Target sequence (ABM domain-containing protein, bacterial): MILVLGTVRLAPDNLERARAAMDAVISASRAEDGCIAYSYAQDVLDPTIVHVVEKWRDRETLDAHFRTPHLQEWRATWDDIGITDRKLTIFDIDEGSPI
Starting binder sequence (nanobody, 121 residues): QVQLQESGGGLVQAGGSLRLSCAASRSLDGVIMMNWYRQPPGMQRELVATIYKDGETKYADSVKGRFTISRDRARNTVYLQMNSLKPEDTGVYYCNAEIYEESTNELPDYWGQGTQVTVSS

Modelled complex:
Amino acid sequence: MILVLGTVRLAPDNLERARAAMDAVISASRAEDGCIAYSYAQDVLDPTIVHVVEKWRDRETLDAHFRTPHLQEWRATWDDIGITDRKLTIFDIDEGSPI
Amino acid sequence: QVQLQESGGGLVQAGGSLRLSCAASRSLDGVIMMNWYRQPPGMQRELVATIYKDGETKYADSVKGRFTISRDRARNTVYLQMNSLKPEDTGVYYCNAEIYEESTNELPDYWGQGTQVTVSS
């Protein structure tokens, strides 16, 4: 499994404006083959931070995600909504265990 | 860090051609994909063309058959050949790269400053 973790910066006022675009990319990404998890979450202590969490079955399904039109449409919105300081990292993981 | 520098924009009459260049400050071998976006006056930025690491290309419907994306790995440069230009192709054109950094496992993306294309009727 592949885990993608990281953050972007987004002014809290812009989060409300971005909600429809975020719904579109998140909903379409969750429907992709090999998407196990796909979420954006605002940090409760620093509302300018949005956490990005993605899980993919394998590298091939993550690479297919990069080719989707809904991701490219999402990327096109970033300048307008003010997404900055994007920092994402890829990890190879196992399924893990419940605690 | 990667810097991207666009060039080749300018004023051209409808039906004319331009070739945009995007020079990268380092090798393109680790790049997942290179994109051209454009921002028409008063409009949102939109995807124009993509070239992937394996050489596959994709185009917006509005430019298919008129625009060609290509790359020169030796020059670390991606090109956008724009033929049969229309006034609606007017806008600022941005080069974008998404890269996998093996040393850090990071997925940075980089943008150029943009180059103006103006198509007069």
């Amino acid at each position: 499994m592949i885990l993608v973790l990281g953050t972007v910066r987004l002014a809290p006022d812009n989060l409300e404006r971005a909600r429809a675009a975020m719904d579109a990319v998140i909903s379409a990404s969750r429907a992709e083959d090999g998407c196990i998890a796909y979420s954006y979450a605002q940090d409760v202590l620093d509302p300018t931070i949005v956490h990005v969490v993605e899980k993919w079955r394998d590298r091939e399904t993550l690479d297919a995600h990069f080719r989707t039109p809904h991701l490219q449409e999402w990327r096109a919105t970033w300048d307008d909504i003010g997404i900055t300081d994007r920092k994402l990292t890829i990890f190879d993981i196992d399924e893990g265990s419940p605690i | 860090q990667v810097q991207l520098q666009e060039s080749g924009g300018g004023l051209v009459q409808a039906g004319g051609s331009l070739r945009l260049s995007c020079a990268a400050s380092r090798s393109l071998d680790g790049v997942i994909m290179m994109n051209w976006y454009r921002q028409p006056p008063g409009m949102q930025r939109e995807l124009v063309a993509t070239i992937y690491k394996d050489g596959e290309t994709k185009y917006a419907d509005s430019v298919k058959g008129r625009f060609t994306i290509s790359r020169d790995r030796a020059r670390n440069t991606v090109y956008l050949q724009m033929n049969s230009l229309k006034p609606e192709d007017t806008g600022v054109y941005y080069c974008n790269a998404e890269i996998y950094e093996e040393s850090t496992n990071e997925l940075p993306d980089y943008w150029g400053q943009g180059t103006q294309v103006t198509v007069s009727s």

The target belongs to the ABM family, named for antibiotic biosynthesis monooxygenases. Residues of both proteins were numbered sequentially along the chains shown. All structures here were modelled, and every outcome was a computed estimate of how binding would change, not a laboratory measurement.

The site on the target combined a helical face (R59, F66, R67, L71, Q72, R75, A76, W78, D79 and D80) with a strand edge (L88, T89 and I90) and the loop residue R86. It offered a nonpolar patch around F66, several positive arginines, and strand backbone open to hydrogen bonding. In the starting model, the binder's CDR1 residue I32 lay against the target's F66. In CDR2, Y52 lay against R67, D54 and E56 formed salt bridges with that same arginine, and K58 hydrogen-bonded to its backbone. The CDR3 covered the most varied ground: E98 touched F66 and formed salt bridges with R75 and R86, Y100 contacted I90, N105 paired backbone to backbone with I90, L107 sat against F66 and I90 while its backbone hydrogen-bonded to L88 and R86, and D109 formed a salt bridge with R86. From the framework, Y37 hydrogen-bonded to Q72 and touched A76, L47 contacted Q72, and R45 formed a salt bridge with D79. Each round below altered the incumbent, the best design up to that point.

Round 1 tested N96P, early in CDR3. N96 made only slight contact with the target's R75. The edit was far inferior by the score, and the incumbent stayed. No reliable pose emerged for P96. Since so little direct contact was at stake, the likelier cause is proline's rigid backbone, which may have disturbed the shape of the loop.

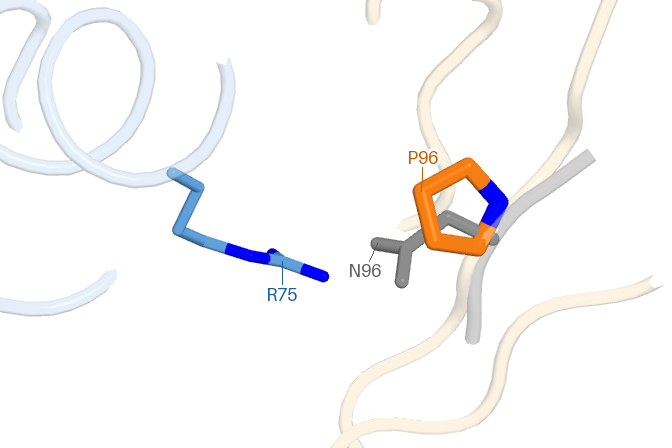
Close-up of N96P, with the old side chain in gray, the new one in orange and the target's R75 in blue. Here and below, any dashes link polar atoms that lie close in one sampled model; the text counts only contacts that most of the models share.

Round 2 tested D54E in CDR2, where D54 formed a salt bridge with the target's R67. The variant was predicted to bind more weakly, so D54 was kept. The model gave no dependable placement for E54. Glutamate carries the same negative charge on a longer side chain, so the added length probably suited this spot less well.

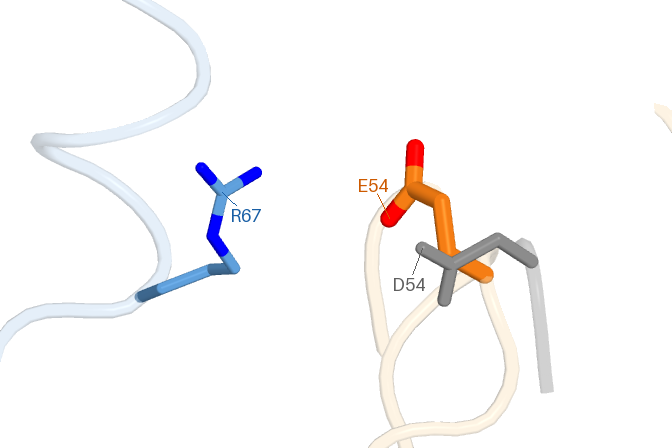
Close-up of D54E beside the target's R67.

Round 3 tested I32H in CDR1. I32 rested against the target's F66, one nonpolar side chain on another. Predicted binding was reduced, and I32 remained. In the new model H32 had left F66 and only grazed the target's D63. Histidine is more polar than isoleucine, which may explain the poorer match to a greasy phenylalanine.

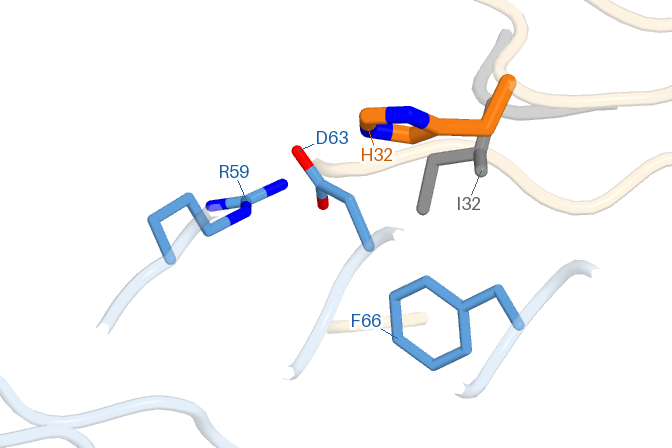
Close-up of I32H, with the target's R59, D63 and F66.

Round 4 combined three CDR3 edits: E98R, T104V and L107I. E98 touched the target's F66 and formed salt bridges with R75 and R86; T104 brushed T89; L107 sat against F66 and I90, with backbone hydrogen bonds to R86 and L88. The trio was far inferior by the score and was dropped. None of the three new residues had a trustworthy pose. E98R would have set a positive charge near two arginines, a plausible source of repulsion, but this round could not divide the loss among the edits.

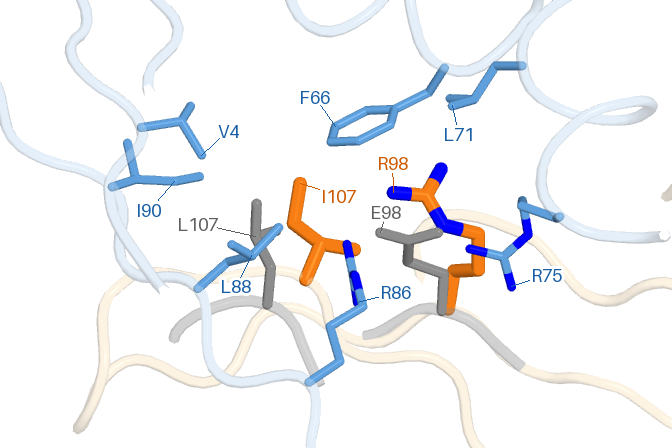
L107I and E98R laid onto the earlier design's pose, with the target's V4, F66, L71, R75, R86, L88 and I90.

Round 5 returned to CDR2 with D54Y, again replacing the residue that formed a salt bridge with the target's R67. The edit was predicted to bind much more weakly, and the incumbent kept its aspartate. Y54 could not be placed with confidence. Tyrosine is bulky and lacks the negative charge that aspartate offered R67, and that loss probably mattered.

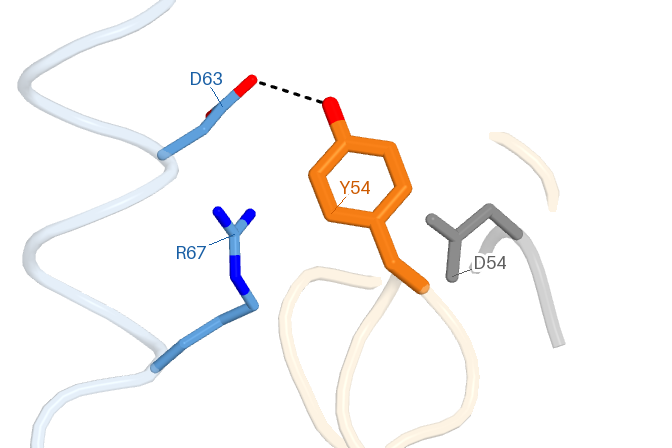
Close-up of D54Y, with the target's D63 and R67.

Round 6 combined E56R in CDR2 with N105L and D109Q in CDR3. E56 formed a salt bridge with the target's R67, N105 paired with I90 through backbone alone, and D109 formed a salt bridge with R86. Predicted binding was strongly reduced, and all three edits were discarded. The model offered no firm position for any of the replacements. Two negative charges facing arginines had been removed, one of them reversed, which may have contributed; the share owed to each edit is unknown.

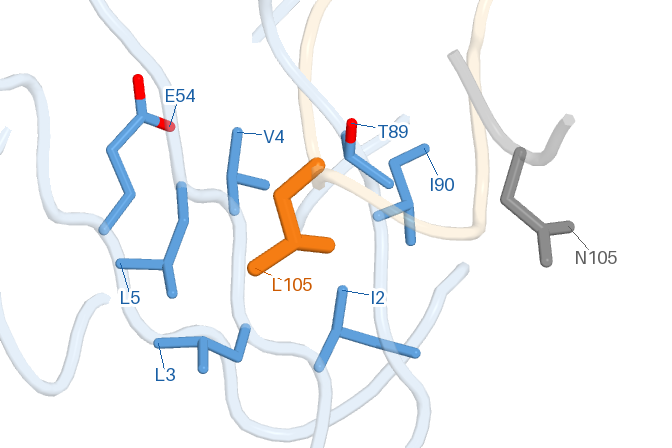
N105L laid onto the earlier design's pose, with the target's I2, L3, V4, L5, E54, T89 and I90.

Round 7 tested L107I by itself. L107 filled the space beside the target's F66 and I90, and its backbone hydrogen-bonded to R86 and L88. The single edit was far inferior by the score, so L107 stayed. No settled pose was found for I107. Isoleucine matches leucine in size and greasiness but branches closer to the backbone, so side-chain shape is the likely issue. This edit alone was enough for a large predicted loss, although E98R and T104V from round 4 remained unjudged.

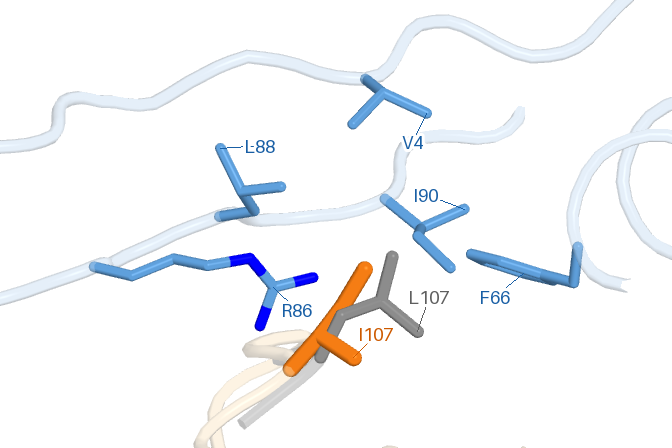
Close-up of L107I, with the target's V4, F66, R86, L88 and I90.

Round 8 tested M33F in CDR1. M33 made only light contact with the target's F66 and Q72. The variant was predicted to bind much more tightly and became the new incumbent, carrying F33 forward. F33 lay firmly against F66, Q72 and R75, and the neighboring N35 gained a hydrogen bond to Q72. The broad aromatic ring probably covered this patch better than methionine's slim chain.

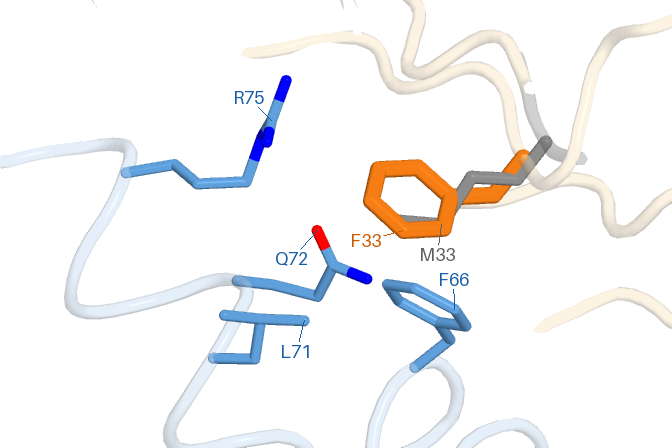
Close-up of M33F, with the target's F66, L71, Q72 and R75.

Round 9 tested Y52F in CDR2. In the new incumbent, Y52 lay against the target's R67 and its side chain hydrogen-bonded to that residue's backbone. Predicted binding was essentially unchanged, and the tyrosine was retained. F52 still lay against R67 but, without a hydroxyl, had lost the hydrogen bond. The ring therefore seemed to matter more here than the polar group.

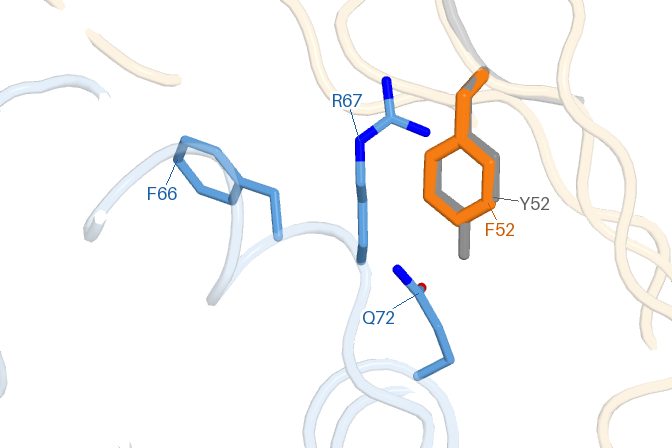
Close-up of Y52F, with the target's F66, R67 and Q72.

Round 10 combined F33T and N35S in CDR1 with N105F in CDR3. F33 covered the target's F66, Q72 and R75, N35 hydrogen-bonded to Q72, and N105 paired with I90 backbone to backbone. The combination was far inferior by the score, and the incumbent was unchanged. All three new residues lacked a credible pose. F33T exchanged a large ring for a small, more polar side chain, a likely handicap, but the edits were not separated.

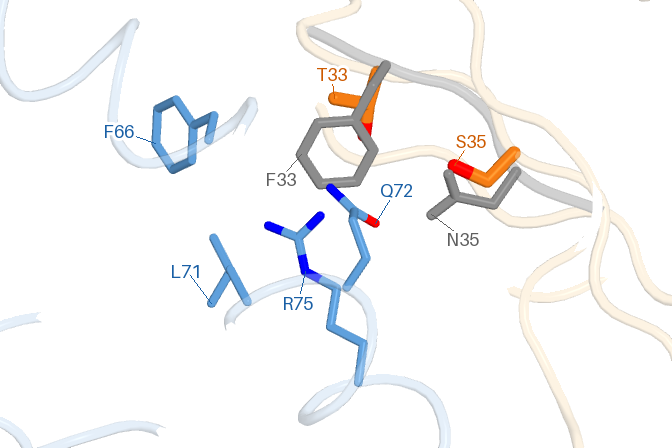
Close-up of F33T and N35S, with the target's F66, L71, Q72 and R75.

Round 11 tested F33K alone, at the CDR1 position in contact with the target's F66, Q72 and R75. The edit was predicted to bind much more weakly, and F33 was kept. K33 had no reliable placement. Lysine brings a positive charge close to R75 and gives up the aromatic ring, so it was probably a poor match on charge and polarity alike.

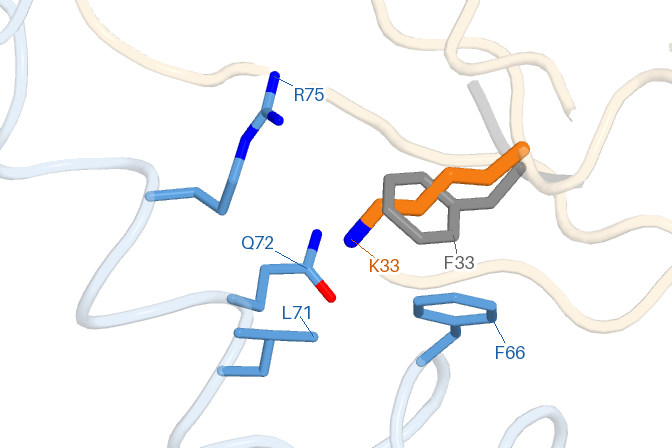
Close-up of F33K, with the target's F66, L71, Q72 and R75.

Round 12 combined D54G in CDR2 with N96I and Y100F in CDR3. D54 formed its salt bridge with the target's R67, N96 hydrogen-bonded to R75 in this incumbent, and Y100 contacted I90. Predicted binding fell sharply, and none of the edits was adopted. Again the replacements could not be positioned with confidence. Glycine has no side chain with which to reach R67, so D54G may well have hurt, but the round did not isolate it.

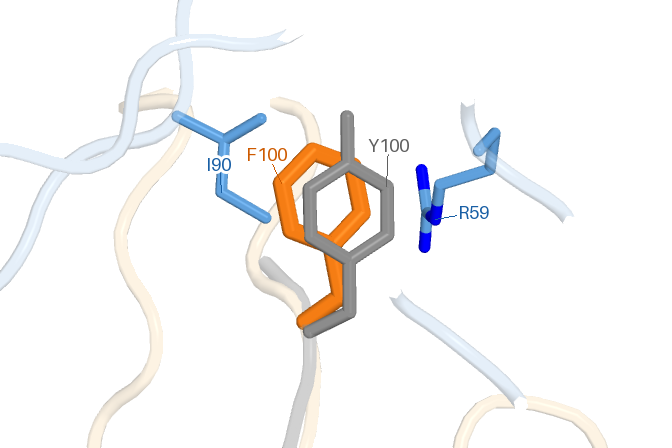
Close-up of Y100F, with the target's R59 and I90.

Round 13 combined F33L in CDR1, D54G in CDR2 and E106L in CDR3. F33 lay against the target's F66, Q72 and R75, D54 formed a salt bridge with R67, and E106 made passing contact with K87, L88 and T89. The set was far inferior by the score, leaving the incumbent in place. The model did not settle on a pose for the new residues. The set lost both an aromatic ring and a negative charge, either of which could have contributed.

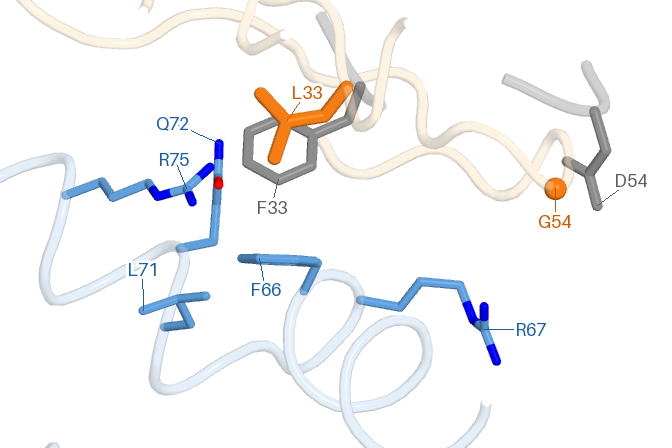
Close-up of F33L and D54G, with the target's F66, R67, L71, Q72 and R75.

Round 14 tested Y52L, at the CDR2 position that lay against the target's R67 and hydrogen-bonded to its backbone. The variant was predicted to bind much more weakly, so Y52 remained. L52 still touched R67, but the surroundings had shifted. L47 now contacted A76 and K58 contacted Q72, while F33 lost its contact with Q72, and N35 and Y37 lost hydrogen bonds to that residue's side chain and backbone, respectively. Phenylalanine had been tolerated here without the hydrogen bond, so the missing aromatic ring is the likelier cause.

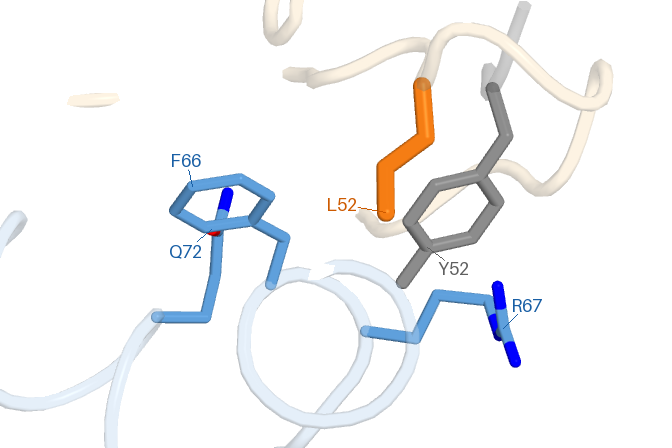
Close-up of Y52L, with the target's F66, R67 and Q72.

Round 15 tested I32L in CDR1, where I32 lay against the target's F66. The two designs were predicted to bind about equally well, and isoleucine was kept. L32 made the same contact with F66. Both side chains are nonpolar and similar in size, which probably accounts for the small difference.

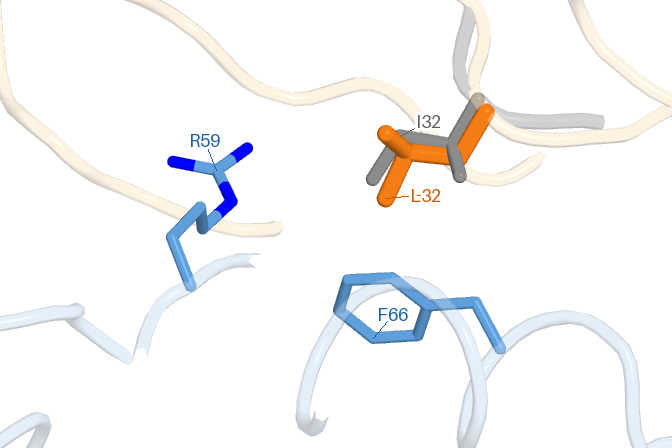
Close-up of I32L, with the target's R59 and F66.

Round 16 combined three CDR3 edits: E98L, N105G and P108L. E98 formed salt bridges with the target's R75 and R86, N105 paired with I90 through backbone, and P108 lightly touched R86. The trio was superior by the score, and all three edits entered the new incumbent. L98 lay against F66, G105 preserved the backbone pairing with I90, and L108 had no lasting contact with the target. Elsewhere, Y37 gained a hydrogen bond to Q72 and D109 a salt bridge with R75, while Y52 lost its hydrogen bond to the backbone of R67 and L107 its backbone hydrogen bond to R86. A nonpolar residue beside F66 may have helped, but the gain belongs to the trio as a whole.

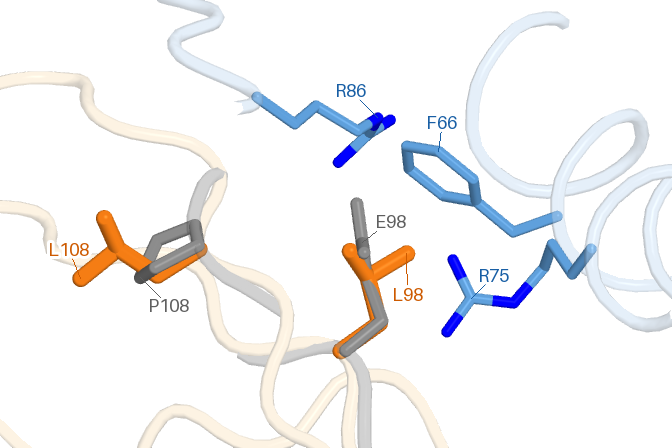
Close-up of E98L and P108L, with the target's F66, R75 and R86.

Round 17 tested G105V in CDR3, where G105 paired with the target's I90 backbone to backbone. Predicted binding was reduced, and glycine stayed. V105 kept that pairing and added contact with T89, while F33 also reached L71. The contacts therefore do not explain the loss. Valine restricts the backbone more than glycine does, which is one possible cause.

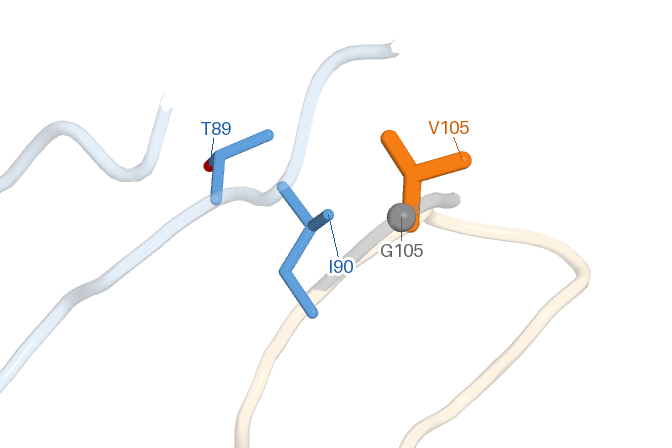
Close-up of G105V, with the target's T89 and I90.

Round 18 combined V31L in CDR1, Y52F in CDR2 and Y100V in CDR3. V31 had no lasting contact with the target, Y52 lay against R67, and Y100 lay against I90. Taken together, the edits left predicted binding nearly unchanged, and the incumbent was retained. L31 still made no lasting contact, F52 kept its place against R67, and V100 only skimmed R59 and I90. The weaker contact at position 100 thus came with no clear penalty, though small opposing effects could have canceled out.

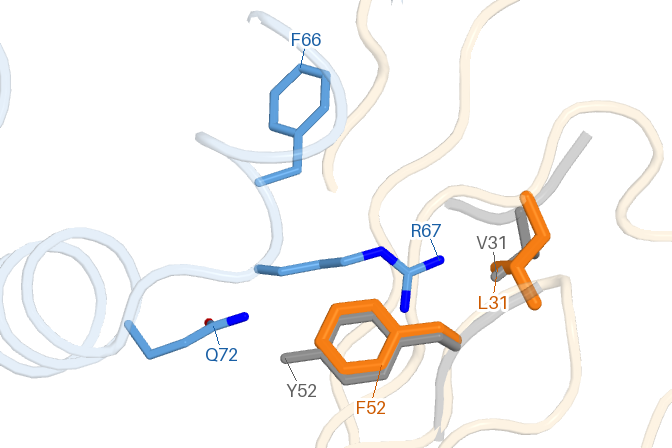
Close-up of Y52F and V31L, with the target's F66, R67 and Q72.

Round 19 tested L107F in CDR3. L107 lay against the target's F66, L88 and I90 and paired with L88 backbone to backbone. The edit was far inferior by the score, and L107 was kept. F107 showed the same listed contacts, so they give no reason for the drop. The larger, rigid ring may simply have fitted the space less well.

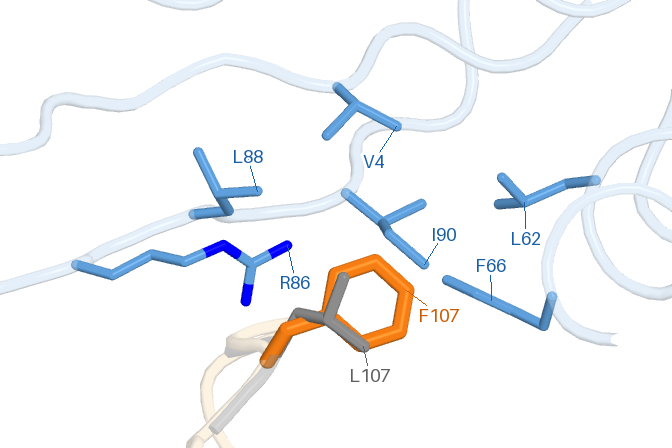
Close-up of L107F, with the target's V4, L62, F66, R86, L88 and I90.

The overall best was therefore the incumbent from round 16, which carried M33F, E98L, N105G and P108L. It was predicted to bind much more tightly than the starting design, with a confidently modelled interface.

Final binder sequence: QVQLQESGGGLVQAGGSLRLSCAASRSLDGVIFMNWYRQPPGMQRELVATIYKDGETKYADSVKGRFTISRDRARNTVYLQMNSLKPEDTGVYYCNALIYEESTGELLDYWGQGTQVTVSS

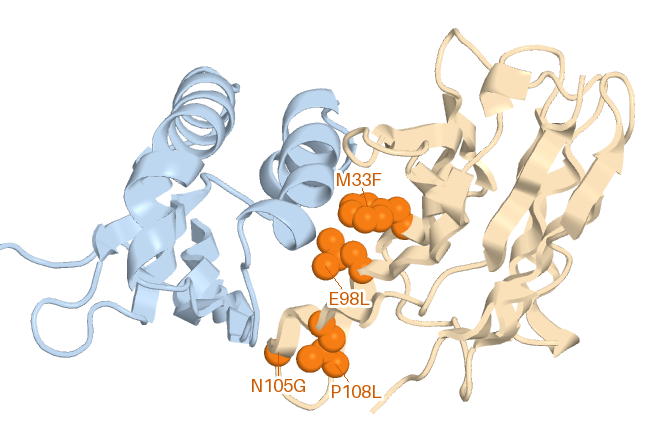
The whole final complex, with the target in pale blue, the binder in pale orange, and the side chains that differ from the start shown as orange spheres.

For this target, the predictions favor a binder that sets nonpolar side chains around F66, negative ones opposite the arginines, and CDR3 backbone along the strand edge at L88 and I90.

In CDR1, position 33 carried much of the interface and favored phenylalanine. Methionine was much weaker by prediction and lysine failed alone, while threonine and leucine failed only in groups. Position 32 favored a nonpolar side chain, with isoleucine and leucine nearly equal and histidine worse.

In CDR2, position 52 favored an aromatic ring: tyrosine and phenylalanine scored alike, whereas leucine was much worse. Position 54 favored aspartate specifically, since neither glutamate's extra length nor tyrosine's uncharged bulk was a good substitute. Glycine there was tried only within failing groups. E56 also faced R67, but its one replacement, arginine, came in a group, so the case for a negative charge there rests mainly on the modelled salt bridge.

In CDR3, position 107 favored leucine strictly, as isoleucine and phenylalanine each caused a large predicted loss. Position 105 worked through its backbone, and glycine outscored valine; its advantage over asparagine was never isolated. Leucine at 98 belonged to a successful trio, so its own value is likely but unproven. D109 appeared useful opposite R75 and R86, though its replacement was tested only in company. Position 100 seemed more forgiving.

What the predictions advise against is proline at 96, a positive charge at 33, and any swap at 107 made on the assumption that similar greasiness is enough. Rounds 17 and 19 add a caution: keeping or even gaining contacts did not guarantee a better predicted binder.